The target is a DUF882 domain-containing protein from a marine sediment metagenome.

Target sequence: MTEEQYKGLSNFGWNERDIKGRLLRDQIDRISNHFIKRLDLAITDAKQYHGRREGQFIVYDFTLDRHNPDGYHPRGRAADGAFRGLGFLESYIIIDRWRLGGFGIYPHTQPDRIIHIDNRGSFRASRWVRTKTEYKYDPIFFYEQLVFNRLLSD

Starting minibinder: REVTKKRFDSLKKILKTLKRYFKNTDDEEDRERIKNIMEFAVYEYTEKYGTSKEEIKRAEKMLAIFISEA

Here is the predicted structure of the unmutated complex.
Amino acid sequence: MTEEQYKGLSNFGWNERDIKGRLLRDQIDRISNHFIKRLDLAITDAKQYHGRREGQFIVYDFTLDRHNPDGYHPRGRAADGAFRGLGFLESYIIIDRWRLGGFGIYPHTQPDRIIHIDNRGSFRASRWVRTKTEYKYDPIFFYEQLVFNRLLSD
Amino acid sequence: REVTKKRFDSLKKILKTLKRYFKNTDDEEDRERIKNIMEFAVYEYTEKYGTSKEEIKRAEKMLAIFISEA
């Protein structure tokens, strides 16, 4: 995306940093404009329905952490993060509205409630839970973790 | 049969919790989104675990009851 496109976002400031203090604007040449604009709309939704603080999206990573080189993070089409005041269910309801294809939850990171969002493939293309040791794609396990906010390993 | 009952009971708890969110929101668009999530959860259940027409029927009947109560 371009600098002008980034400045057009409502929920990412010019000096916005991720959880590790890295400037988001230093990655903008790698970030898909289509992906981040849809994420930005979802954040606006979260703030409108849950409050400005609670709907705030805390970025853990876009493109800088070590990822599968064929995955969506290196292509600028994915984000790891958390809505500040939302559980997994509230987060999923918001993200699902914006028809993003990949959604993963990481309950072992609680209390942080980290999620993965990407724009892969078709609507609801992939839903998963990352436990301490593995990725699980079992739909009942996903919805159980989504609804009950449980730590998997402890 | 025991594992199947356990999975169905989990689906029931999931739908009950989603129905609570459905009843507690004032926004019609949120109600429609929650209803759609409930429908998709049952769809995924029947695709992954629904090996018999009877099990699919039970899951869809339960969904219909929860939606009508909401």

All structures and binding changes here are computed predictions, not laboratory measurements.

What happens if the binder's leucine 11 goes to tryptophan, tyrosine 21 to lysine and phenylalanine 40 to tyrosine? The variant is predicted to be deleterious, and the starting design remains the running best. The original side chains pack against the target's Ile140, Leu89 and Glu90, and Arg124, respectively. With no reliable placement for the variant, the cause stays open.

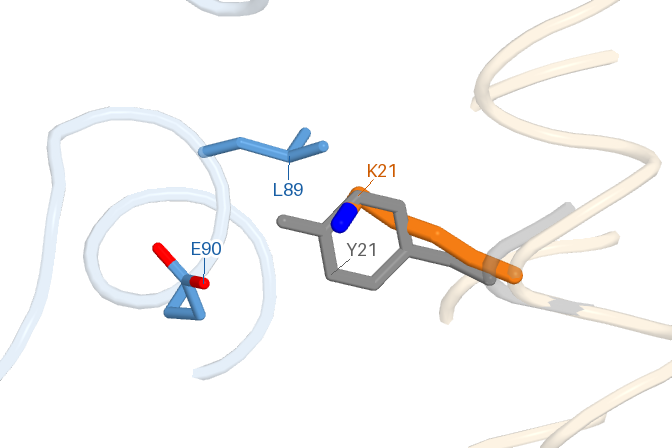
Tyrosine 21 to lysine, overlaid on the earlier pose, with the old side chain gray, the new orange and the target's Leu89 and Glu90 blue. Dashes in these pictures mark polar contacts in a single prediction; only those that persist from model to model count as bonds in the text.

What about aspartate 30 to asparagine with arginine 33 to glutamine? This pair is predicted to stabilize the complex greatly and becomes the running best. Asp30 only grazed the target's Tyr49, while Arg33 lay against the target's like-charged Arg97. Now Asn30 hydrogen-bonds to that arginine and Gln33 to the target's Asp96. Neutral amides plausibly relieve repulsion while supplying polar partners.

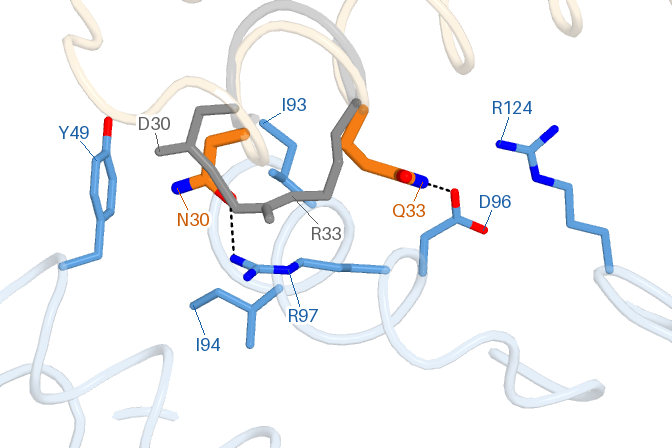
Aspartate 30 to asparagine and arginine 33 to glutamine, near the target's Tyr49, Asp96 and Arg97.

How does glutamine 33 to isoleucine fare alongside glutamate 44 to methionine? The prediction is strongly deleterious. No dependable pose emerges, but neither replacement could keep the old polar links: Gln33 to the target's Asp96, and Glu44 to its Arg127 and Tyr143.

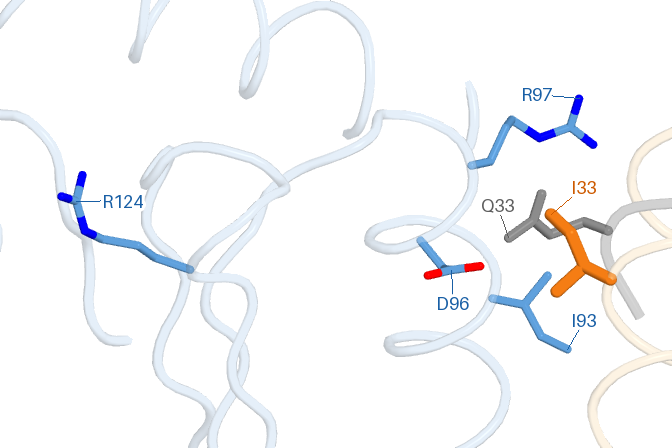
Glutamine 33 to isoleucine, near the target's Ile93, Asp96 and Arg97.

And alanine 41 to histidine alone? It is predicted to destabilize the complex severely. Ala41 rests against the target's Tyr143 and probably leaves no room for a ring, though the variant's placement is too uncertain to confirm this.

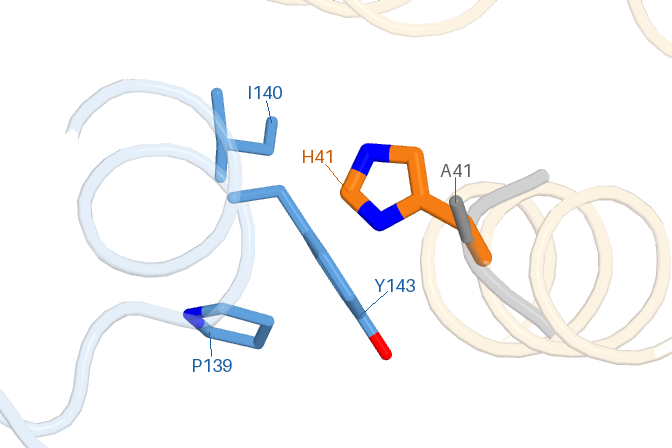
Alanine 41 to histidine, near the target's Pro139, Ile140 and Tyr143.

What follows from isoleucine 14 to leucine, glutamine 33 to lysine and glutamate 44 to glycine? Again the predicted effect is highly deleterious, without a trustworthy pose. Ile14 had nestled against the target's Ile140, Tyr143 and Phe148. Lysine could restore repulsion with the target's Arg97, while glycine gives up a salt bridge and tends to weaken helices.

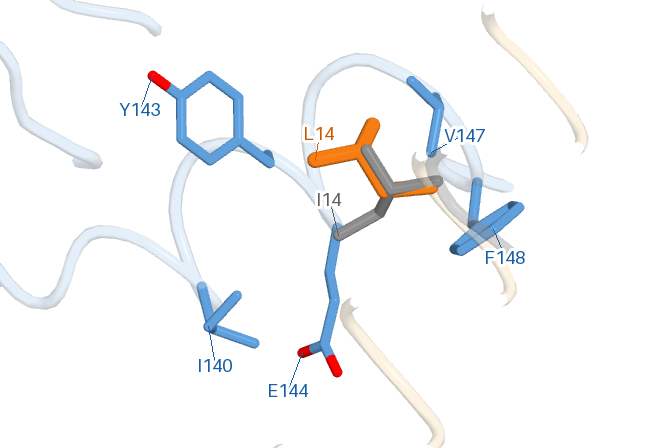
Isoleucine 14 to leucine, overlaid on the earlier pose near the target's Ile140, Tyr143 and Phe148.

Suppose serine 10 goes to arginine, phenylalanine 40 to aspartate and glycine 50 to alanine? The combination is predicted to be beneficial and is carried forward. Arg10 turns a hydrogen bond with the target's Glu144 into a salt bridge and reaches its Ile140. Where Phe40 merely leaned on the target's Arg124 and Arg127, Asp40 forms salt bridges with both and hydrogen-bonds to its Tyr143. Position 50, in a loop, makes no lasting contact. Complementary charge is the likely explanation, though no edit is isolated.

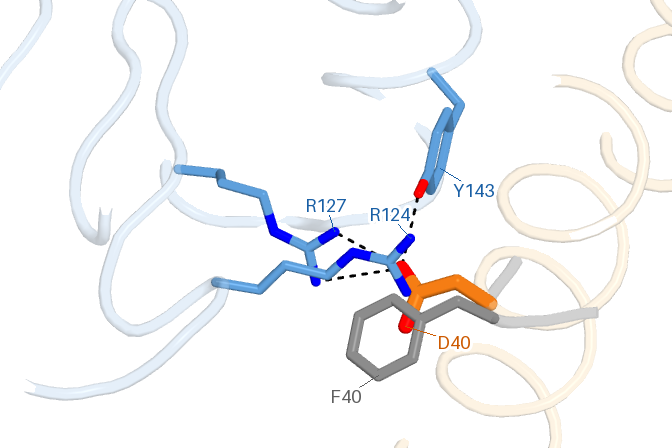
Phenylalanine 40 to aspartate, near the target's Arg124, Arg127 and Tyr143.

Where do arginine 10 to tyrosine and glutamate 44 to glutamine lead? They are predicted to destabilize the complex sharply. Both new residues still touch the target, but the salt bridges to its Glu144 and Arg127 vanish. The binder's Arg7 picks up the glutamate, apparently without compensating.

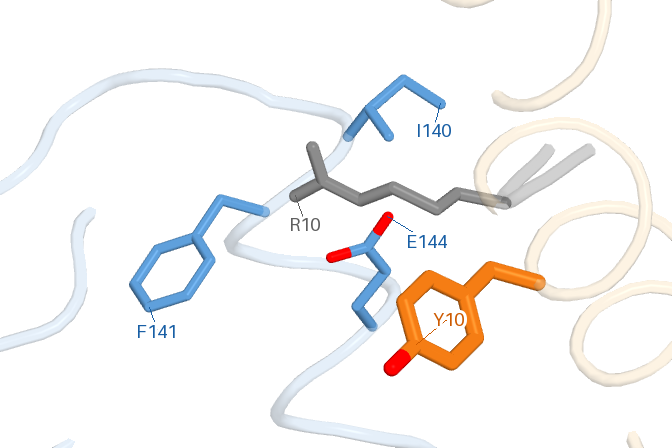
Arginine 10 to tyrosine, near the target's Ile140 and Glu144.

What does glutamate 44 to aspartate do by itself? It is predicted to be beneficial, giving a new running best. The salt bridge moves from the target's Arg127 to its Arg124, and Asp44 packs against the target's Tyr143, taking over the hydrogen bond from the binder's Asp40. The shorter acid seems to fit better, even though Asp40 now lies near the target's like-charged Asp96.

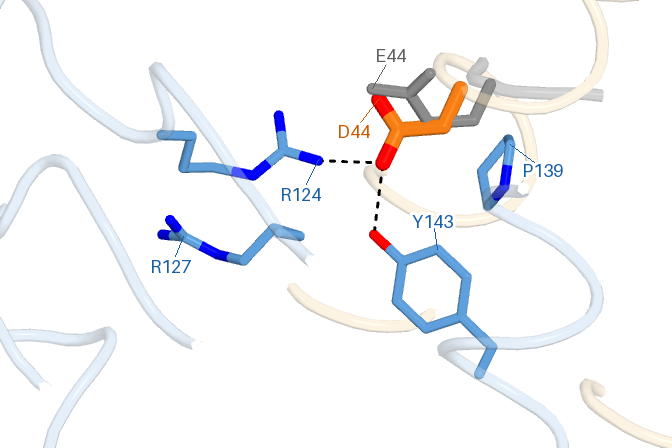
Glutamate 44 to aspartate, near the target's Arg124, Arg127 and Tyr143.

What if glutamine 33 goes to methionine and the binder's tyrosine 49 to glutamate? A large destabilization is predicted. Met33 loses the hydrogen bond to the target's Asp96. Glu49 swaps a hydrogen bond with the target's Asp138 for a close approach of negative charges. Either could be costly.

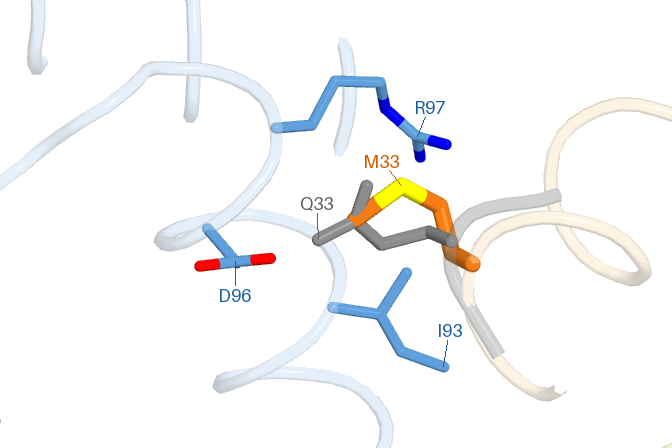
Glutamine 33 to methionine, near the target's Ile93, Asp96 and Arg97.

How about tyrosine 21 to lysine with asparagine 30 to threonine? These are predicted to be strongly deleterious. Lys21 keeps contact with the target's Leu89, but Thr30 only brushes its Ile93, losing the packing on its Tyr49 and the hydrogen bond to its Arg97. Threonine may be too short to reach them.

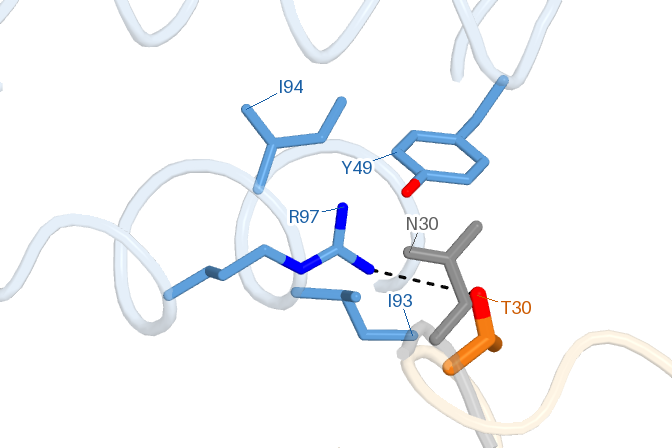
Asparagine 30 to threonine, near the target's Tyr49, Ile93 and Arg97.

What comes of leucine 18 to methionine, asparagine 30 to histidine and aspartate 44 to alanine? The complex is predicted to be much less stable, with no credible arrangement to inspect. Leu18 had touched the target's Leu89 and Val147, and Asn30 its Arg97. Alanine cannot reproduce Asp44's bonds to the target's Arg124 and Tyr143, which may contribute.

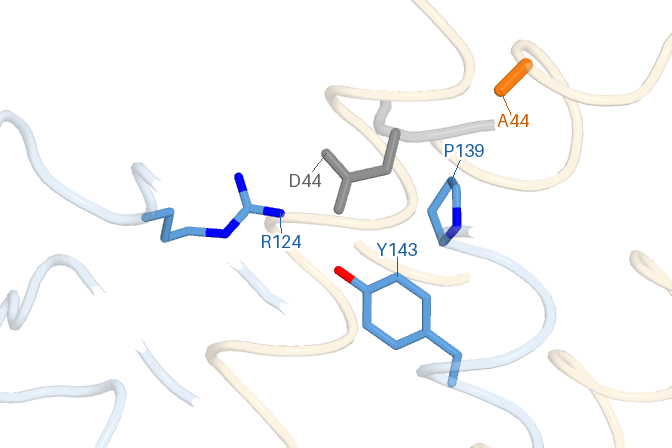
Aspartate 44 to alanine, overlaid on the earlier pose near the target's Arg124, Pro139 and Tyr143.

And lysine 13 to serine, tyrosine 21 to arginine and asparagine 24 to alanine? The variant is predicted to be neutral and is not kept. Positions 13 and 24 have little or no target contact either way. Arg21 preserves the packing against the target's Leu89 and adds a salt bridge to its Glu90, yet a new bridge need not bring a net gain.

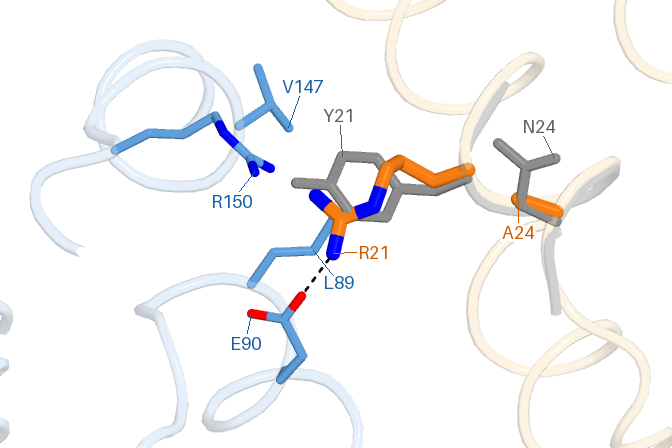
Tyrosine 21 to arginine and asparagine 24 to alanine, with the target's Leu89, Glu90, Val147 and Arg150.

What is the effect of isoleucine 14 to leucine with aspartate 40 to tryptophan? It is predicted to be severely deleterious. Leu14 shifts from the target's Ile140 and Glu144 toward its Val147. Trp40 lies against the target's Phe123 and Arg124 but forfeits the salt bridge. Altered shape and lost charge are both suspects.

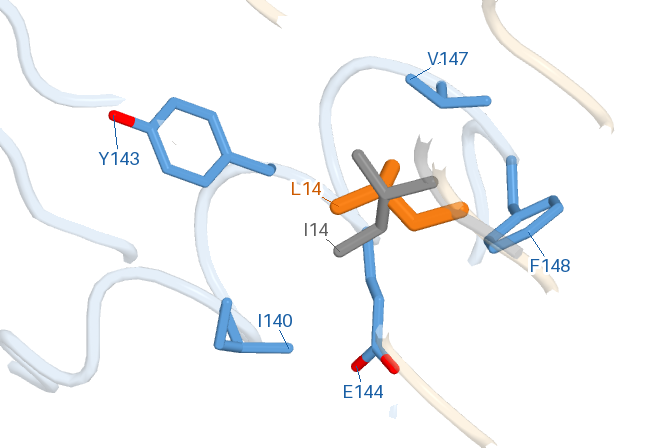
Isoleucine 14 to leucine, near the target's Ile140, Tyr143, Glu144 and Val147.

How do isoleucine 34 to leucine and lysine 48 to methionine compare? They are predicted to destabilize the complex. Leu34 keeps the target's Ile93 and adds its Leu89, and Met48 still touches its Pro139, so the contacts do not explain the decline.

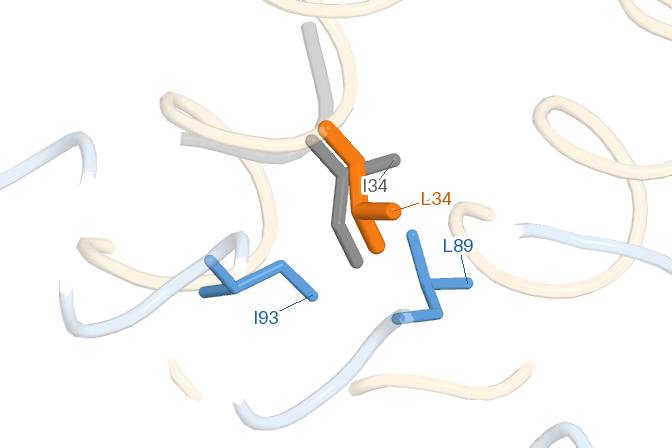
Isoleucine 34 to leucine, near the target's Leu89 and Ile93.

What if isoleucine 34 to leucine accompanies arginine 10 to glutamate instead? This too is predicted to be deleterious. Glu10 faces the target's Glu144 with like charge where a salt bridge stood. Repulsion is plausible, but Leu34, again touching the target's Leu89 and Ile93, appears in both weaker variants and may share the blame.

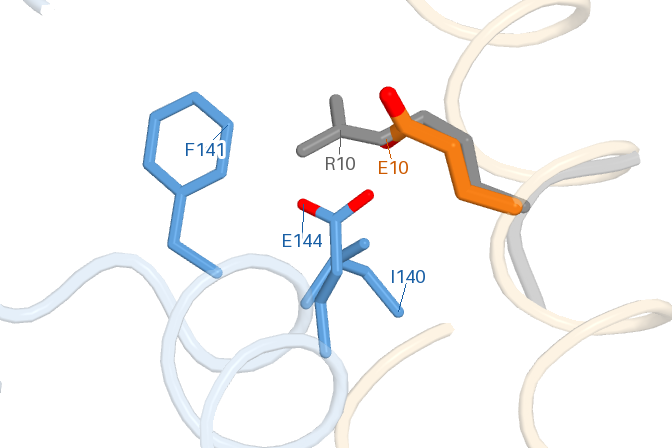
Arginine 10 to glutamate, near the target's Ile140 and Glu144.

What about glutamine 33 to leucine alone? It is predicted to destabilize the complex heavily. Leucine retains the packing against the target's Ile93 and Arg97 but cannot hydrogen-bond to its Asp96. This isolated edit suggests that the amide matters, in keeping with the isoleucine, lysine and methionine variants.

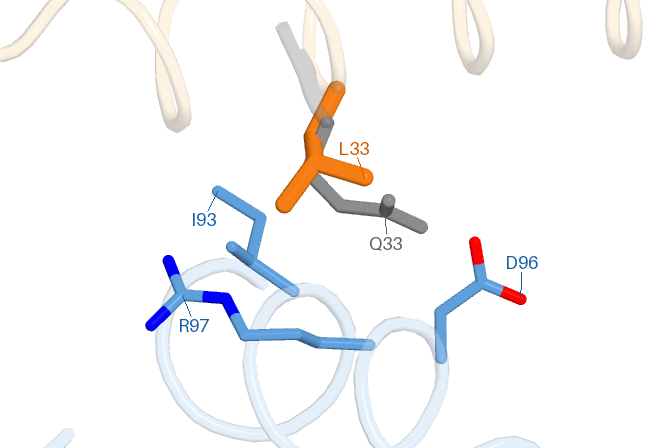
Glutamine 33 to leucine, near the target's Ile93, Asp96 and Arg97.

And leucine 18 to aspartate with aspartate 40 to glutamate? The pair is predicted to be highly deleterious, and no convincing pose results. Asp18 would bring charge to the target's nonpolar Leu89 and Val147, while the longer Glu40 might disturb the pairing with its Arg124.

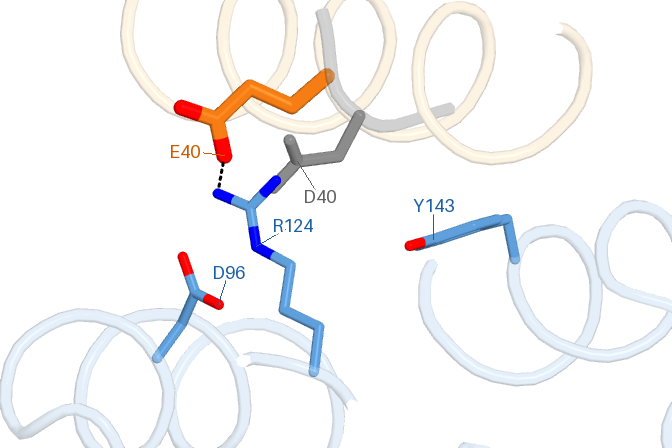
Aspartate 40 to glutamate, near the target's Asp96, Arg124 and Tyr143.

The best design overall carries serine 10 to arginine, aspartate 30 to asparagine, arginine 33 to glutamine, phenylalanine 40 to aspartate, glutamate 44 to aspartate and glycine 50 to alanine. It is predicted to form a far more stable complex than the start, with a confidently modelled interface.

Final sequence: REVTKKRFDRLKKILKTLKRYFKNTDDEENREQIKNIMEDAVYDYTEKYATSKEEIKRAEKMLAIFISEA

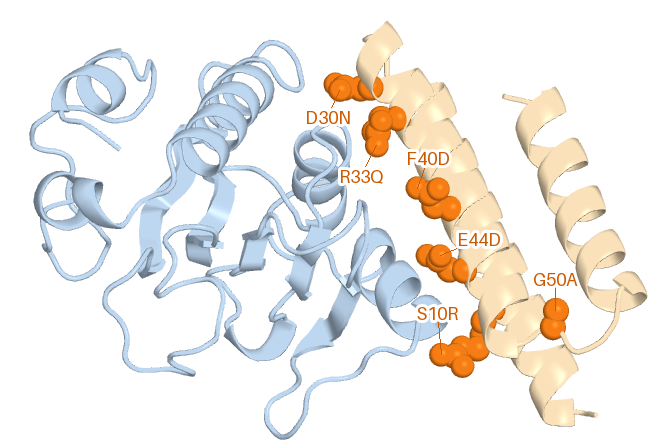
The final complex, with the target pale blue, the binder pale orange and the changed side chains as orange spheres.

The predictions favor a nonpolar core spread over two binder helices. Leu11, Ile14, Leu18, Ile34, Ile37 and Tyr45 cover the target's Leu89, Ile93, Ile140, Tyr143 and Val147, and position 41 is best left small. Around this core they favor matched polar groups: arginine at 10 for the target's Glu144, amides at 30 and 33 for its Arg97 and Asp96, aspartates at 40 and 44 for its Arg124, and tyrosine at 49 for its Asp138. Single edits support this only at 33, 41 and 44, so the rest is less certain. The changes to avoid are histidine at 41, nonpolar side chains at 33, loss of the acid at 44 and, probably, acids at 10, 18 or 49.